The target was an Hpt domain-containing protein.

Target sequence: MPEEALFDPQIIHTLAANLGNKALAYRFLSDYLDLLPRRKSRIIDALGDRDPEVAMDAILSLKITSAMVGAQDAENRCRILQSLVTQGNLGTAALEATALGNSIDALAADAQQILTFHDLLSPGGG

Starting minibinder: MSDEERRREEIEALRARIYELLRRAAKYLSHDEIDWLLEAIDVAAEGGSERSLRAIERILERALRR

This is the structural model for those sequences.
Amino acid sequence: MPEEALFDPQIIHTLAANLGNKALAYRFLSDYLDLLPRRKSRIIDALGDRDPEVAMDAILSLKITSAMVGAQDAENRCRILQSLVTQGNLGTAALEATALGNSIDALAADAQQILTFHDLLSPGGG
Amino acid sequence: MSDEERRREEIEALRARIYELLRRAAKYLSHDEIDWLLEAIDVAAEGGSERSLRAIERILERALRR
Repeated sequence: MPEEALFDPQIIHTLAANLGNKALAYRFLSDYLDLLPRRKSRIIDALGDRDPEVAMDAILSLKITSAMVGAQDAENRCRILQSLVTQGNLGTAALEATALGNSIDALAADAQQILTFHDLLSPGGG
Repeated sequence: MSDEERRREEIEALRARIYELLRRAAKYLSHDEIDWLLEAIDVAAEGGSERSLRAIERILERALRR
């Protein structure tokens, strides 16, 4: 699982090619990574507070944006969290949110490689 | 109807479908992410690129999948 599809860079690369604008495509990935810690914390905090409405909103925000950038493992973990919260199983959901946190750390490392290559190819750096 | 006019109609139909998907997704997105999507849609539509618009559409459809 970890070797296979934590992040599918083809979504970003295909969008960059189709738009003819690499800077635009990689800006989306950069924005996603900047928000990732806050989105994760919001899920964990809402489950710790036993607030299923806030948890669901936070889960869906991370799920949808993960699907958009190709972060398949994070997206799939959010689907599991969504189901558990819908069932009212907040205890198991909190455990799954910890696993999501570990997945996010691996995702950030993979995506940072992509951003590093983008920075090397960008004129001016900045 | 000319081929150019047909293409423009297809672009506008795709744009309309994407705006509806964005409306459904918007409460889950940051302002920066919404601005990004609006810019990507405008770039794709101004370039007359059905392929780019379909890529954006598929991204949003997949994201909104249950």

All structures and binding effects here were computed, and none was measured in an experiment.

The first candidate changed glutamate 33 to lysine and glutamate 39 to methionine in binder helix 2, with arginine 51 to glutamine and alanine 63 to arginine in helix 3. Predicted affinity was far lower than for the starting design, which remained the reference. The binder took a different pose, without the glutamates' salt bridges to target Arg39 and Arg27. Reversing a charge beside Arg39 may have contributed, but no substitution was tested alone.

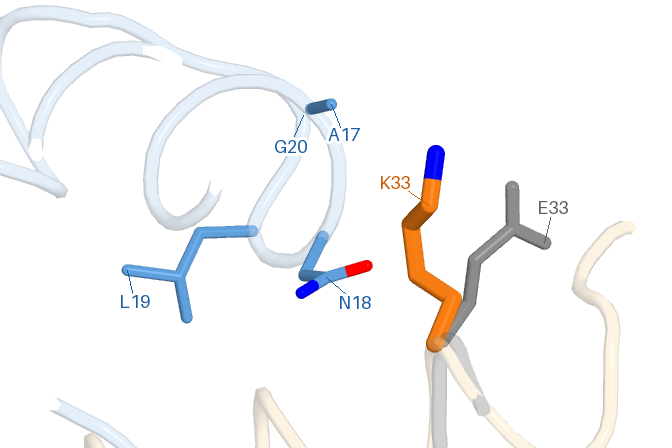
Glutamate 33 to lysine near target Asn18 and Leu19, with the old binder laid onto the new pose (old side chain gray, new orange, target residues blue). Each close-up shows one of several predicted models, with close polar atoms joined by dashes; the text follows the consensus of the predictions, so the two can differ.

Changing the binder's terminal arginine 66 to alanine decreased predicted affinity. Its backbone hydrogen bond to target Arg79 disappeared, as did the salt bridge from binder Glu39 to target Arg27. Alanine offers the same backbone, so arginine's side chain may have helped position the terminus.

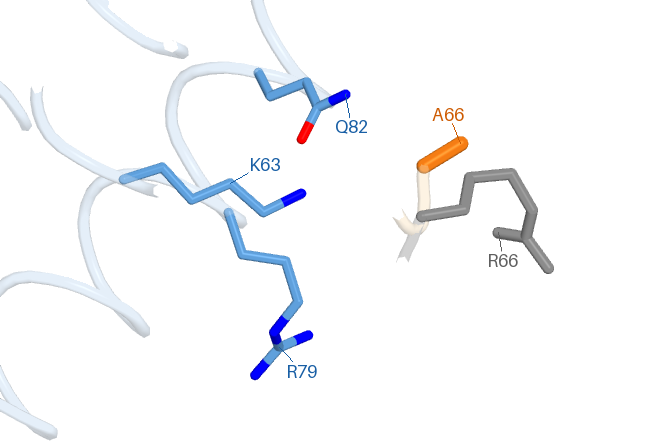
Arginine 66 to alanine, with target Lys63, Arg79 and Gln82.

In the loop after binder helix 1, leucine 29 to glutamine was computed to be unfavorable. Leucine had only grazed the target, whereas glutamine rested against target Met68. Placing a polar amide on that nonpolar surface perhaps cost more than the contact returned.

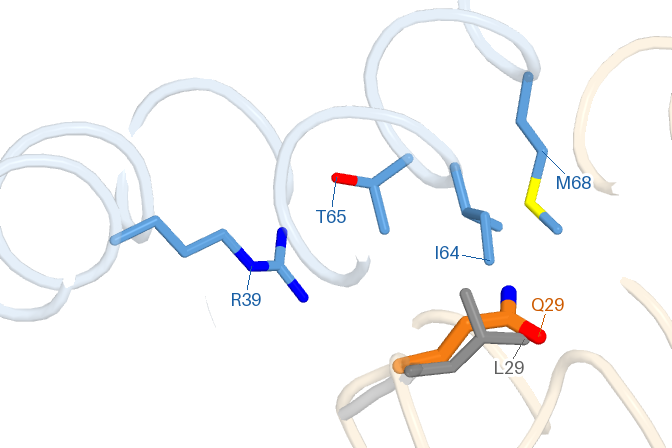
Leucine 29 to glutamine, with target Arg39, Ile64, Thr65 and Met68.

The next candidate, arginine 65 to asparagine in the binder's tail, was predicted to bind more weakly. Arginine's backbone had hydrogen-bonded to target Lys63, while asparagine found no lasting partner, suggesting a less securely held tail.

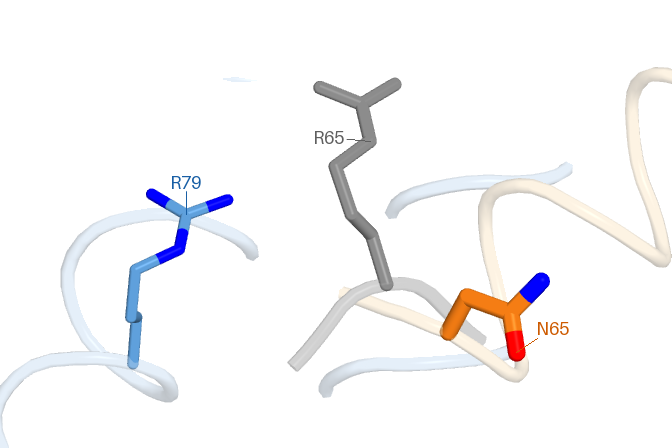
Arginine 65 to asparagine, with target Arg79.

Predicted affinity decreased on changing glutamate 33 to tyrosine in binder helix 2. The ring kept contact with target Phe28 and reached Met68, but could not replace the salt bridge to target Arg39. Binder Trp36 also lost its hydrogen bond to the backbone of target Leu24, and binder Glu39 lost its salt bridge.

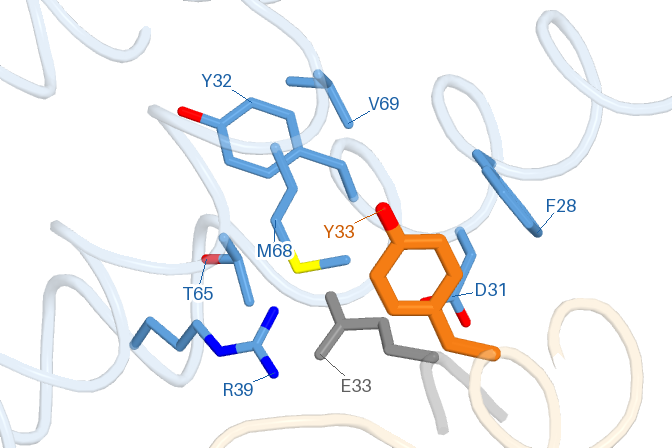
Glutamate 33 to tyrosine, with target Phe28, Arg39 and Met68.

In binder helix 1, tyrosine 28 to serine gave lower predicted affinity. Tyrosine had lain against target Leu60, Ser61 and Ile64. Serine instead hydrogen-bonded to target Asp57, and the pose shifted. A small polar group apparently could not make up for the ring's broad surface.

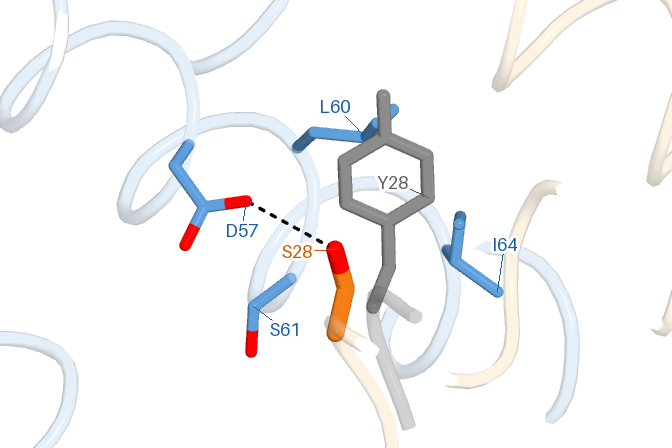
Tyrosine 28 to serine, with target Asp57, Leu60, Ser61 and Ile64.

Back in helix 2, glutamate 33 to asparagine was computed to be unfavorable. A hydrogen bond to target Asp31 replaced the contacts with Phe28 and Arg39, and binder Trp36 again lost its hydrogen bond. Together with the tyrosine result, this suggested that a negative charge mattered here.

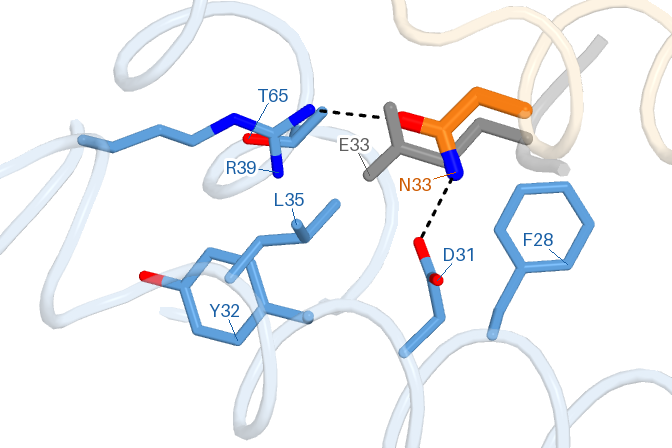
Glutamate 33 to asparagine, with target Phe28, Asp31 and Arg39.

Changing serine 52 to glycine in binder helix 3 increased predicted affinity. Serine had touched target Asn18 and hydrogen-bonded to its backbone; with glycine, the two backbones bonded directly. Binder Ile56 and Ile59 gained contacts with target Leu19 and Leu15, respectively, although binder Arg62 lost its salt bridge to target Glu75. Removing the side chain probably let the helix settle closer. This candidate became the reference.

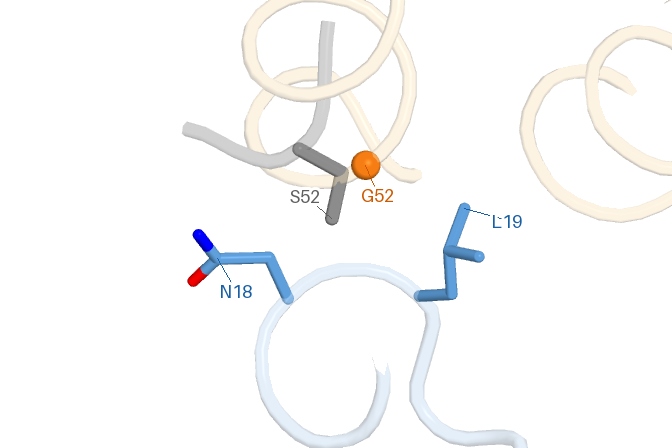
Serine 52 to glycine, with target Asn18 and Leu19.

Further along helix 3, isoleucine 59 to leucine left predicted affinity about the same, and the substitution was not kept. Both isomers contacted target Leu15 and Met68, so this nonpolar patch seemed tolerant of either branching pattern.

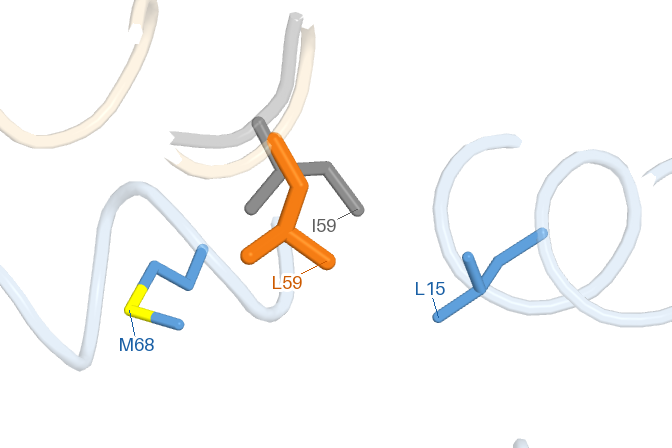
Isoleucine 59 to leucine, with target Leu15 and Met68.

Another candidate combined tyrosine 28 to asparagine in helix 1 with arginine 51 to alanine, isoleucine 56 to proline and leucine 60 to isoleucine in helix 3. It was predicted to bind far more weakly. The original residues had contacted target Ile64, Asn18, Leu19 and Met68, among others, but the candidate could not be placed reliably. Loss of the ring and distortion of the helix by proline were plausible, unconfirmed causes.

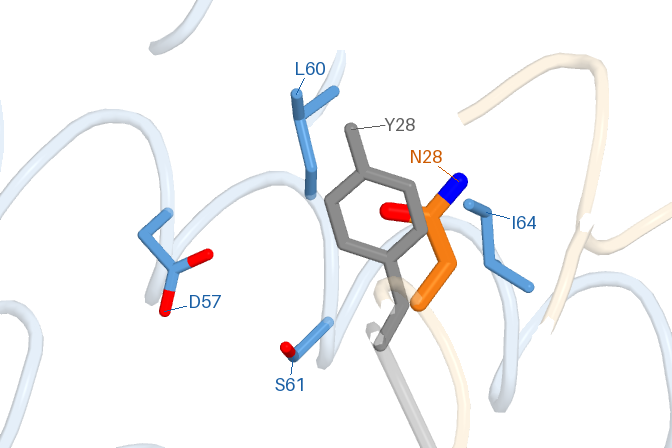
Tyrosine 28 to asparagine, laid onto the earlier design's pose, with target Asp57, Leu60, Ser61 and Ile64.

Lysine 27 to leucine in helix 1, leucine 37 to glutamate and glutamate 39 to tyrosine in helix 2, and arginine 51 to asparagine in helix 3 together gave much lower predicted affinity. The pose shifted, binder Asn51 only brushed target Asn18, and binder Tyr39 made a hydrogen bond to target Arg27 in place of the salt bridge. Binder Glu37 put a charge against target Met68, where leucine had been a natural match. That may have been costly, though its share was not isolated.

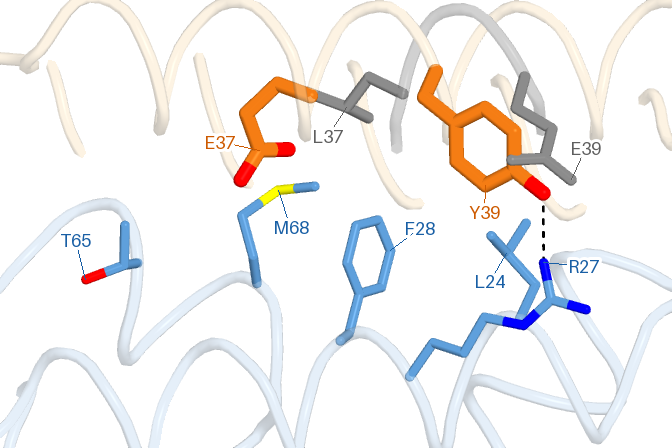
Glutamate 39 to tyrosine and leucine 37 to glutamate, with target Leu24, Arg27, Phe28 and Met68.

With isoleucine 56 to methionine in binder helix 3, predicted affinity decreased sharply. Either side chain reached target Leu19, but binder Arg51 lost contact with target Asn18, and binder Ile59 with target Leu15. The longer, more flexible methionine may have disturbed the seating of the helix.

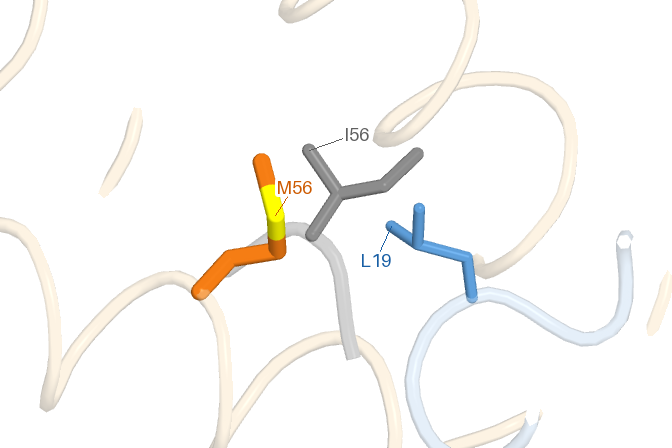
Isoleucine 56 to methionine, with target Leu19.

The next candidate combined aspartate 32 to asparagine and glutamate 39 to tyrosine in helix 2 with arginine 51 to glutamine and alanine 63 to glycine in helix 3. It was predicted to bind far more tightly and became the reference. Binder Gln51 added a hydrogen bond to target Asn18, and binder Asn32 removed a negative charge near target Asp31, possibly easing repulsion. Binder Tyr39 stayed against target Leu24 without the salt bridge to Arg27, while binder Gly63 touched target Ile64 more lightly than alanine had. In the tail, binder Arg65 paired with target Glu75 but also approached the like charge of Arg79. No single substitution could be credited, and both Gln51 and Tyr39 had appeared in combinations computed to be very unfavorable.

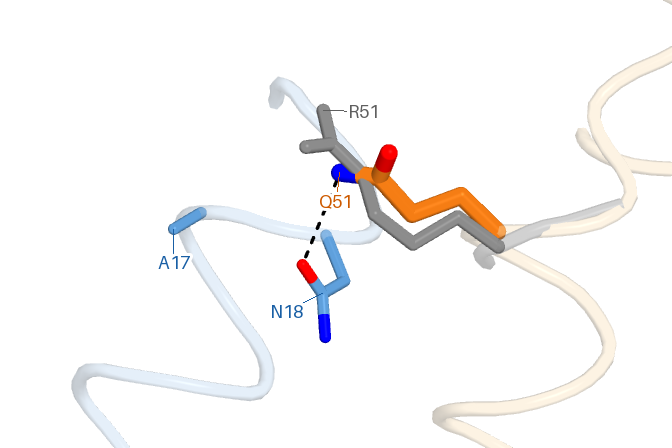
Arginine 51 to glutamine, with target Ala17 and Asn18.

In binder helix 2, alanine 40 to methionine was computed to be strongly unfavorable. Alanine had just skimmed target Leu24, whereas methionine pressed against Leu19. Binder Gly52 lost its hydrogen bond to target Asn18, and binder Ala55 and Ile59 lost contact with target Asn18 and Leu15, respectively. The extra bulk probably wedged helix 3 away.

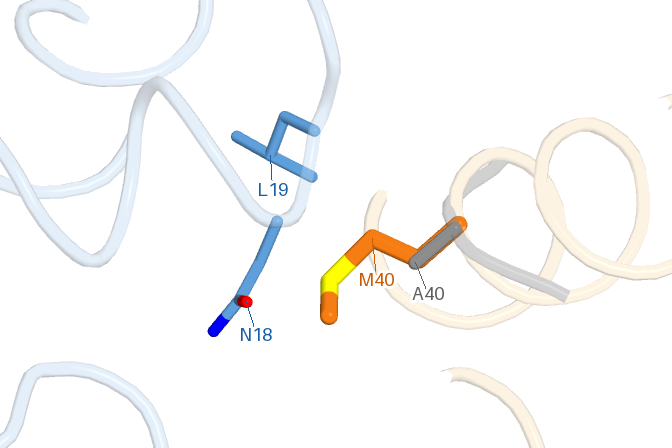
Alanine 40 to methionine, with target Asn18 and Leu19 and the old binder laid onto the new pose.

Changing valine 43 to tyrosine, also in helix 2, left predicted affinity essentially unchanged, and the reference stood. Valine had made no persistent contact, while tyrosine touched target Asn21 and Leu24 and hydrogen-bonded to the former. The contacts did not explain why this brought no gain.

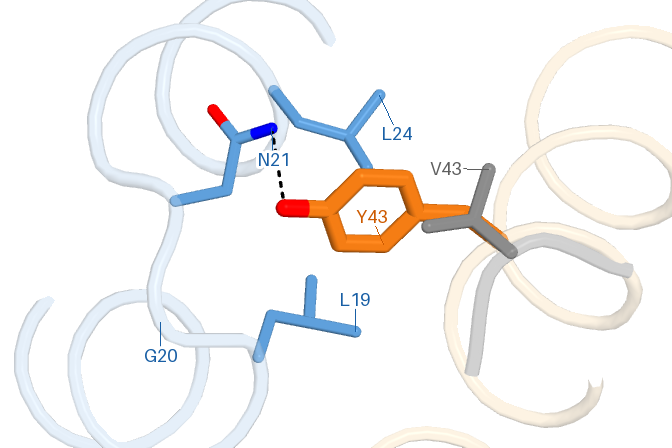
Valine 43 to tyrosine, with target Asn21 and Leu24.

A further candidate carried lysine 27 to arginine in helix 1, tryptophan 36 to glycine in helix 2, glycine 63 to alanine in helix 3 and arginine 65 to asparagine in the tail. Its predicted affinity was far lower. Binder Arg27 gained a salt bridge to target Asp57 and binder Ala63 leaned on target Ile64, but position 65 lost its bridge to target Glu75. Glycine could not cover target Leu15, Leu19, Leu24 and Phe28 as tryptophan had, and the hydrogen bonds to target Asn18 vanished. Removing the large ring was a likely cause, though it was never tested alone.

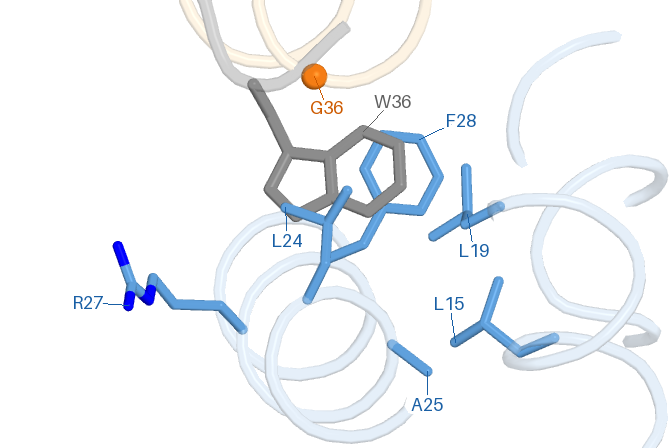
Tryptophan 36 to glycine, with target Leu15, Leu19, Leu24 and Phe28.

The best design overall carried forward Gly52, then Asn32, Tyr39, Gln51 and Gly63. Its interface was modelled with confidence, and its predicted affinity was far higher than at the start.

Final sequence: MSDEERRREEIEALRARIYELLRRAAKYLSHNEIDWLLYAIDVAAEGGSEQGLRAIERILERGLRR

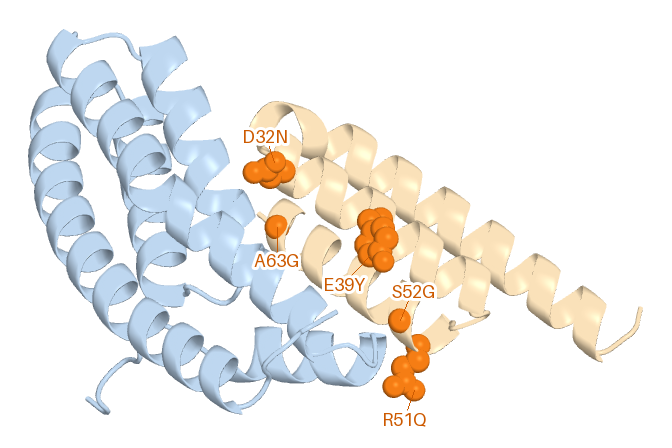
The final complex, with the target pale blue, the binder pale orange and side chains that differ from the start as orange spheres.

Against this target, the predictions favored a nonpolar center: a large aromatic at binder position 36 over target Leu15, Leu19, Leu24 and Phe28, and another at 28 against target Leu60 and Ile64. Aliphatic binder residues at 37, 59 and 60 covered target Met68, with either isoleucine or leucine serving at 59, while isoleucine at 56 suited target Leu19.

Around that center, they favored binder glutamate at 33 facing target Arg39, glycine at 52 against target Asn18, and arginines at 65 and 66 in the tail. Neutral amides at binder positions 32 and 51, tyrosine at 39 and glycine at 63 were supported only as a set. The predictions argued against shrinking the aromatics at 28 and 36, removing the charge at 33, putting polar side chains against target Met68, or crowding target Leu19 with methionine from position 40 or 56.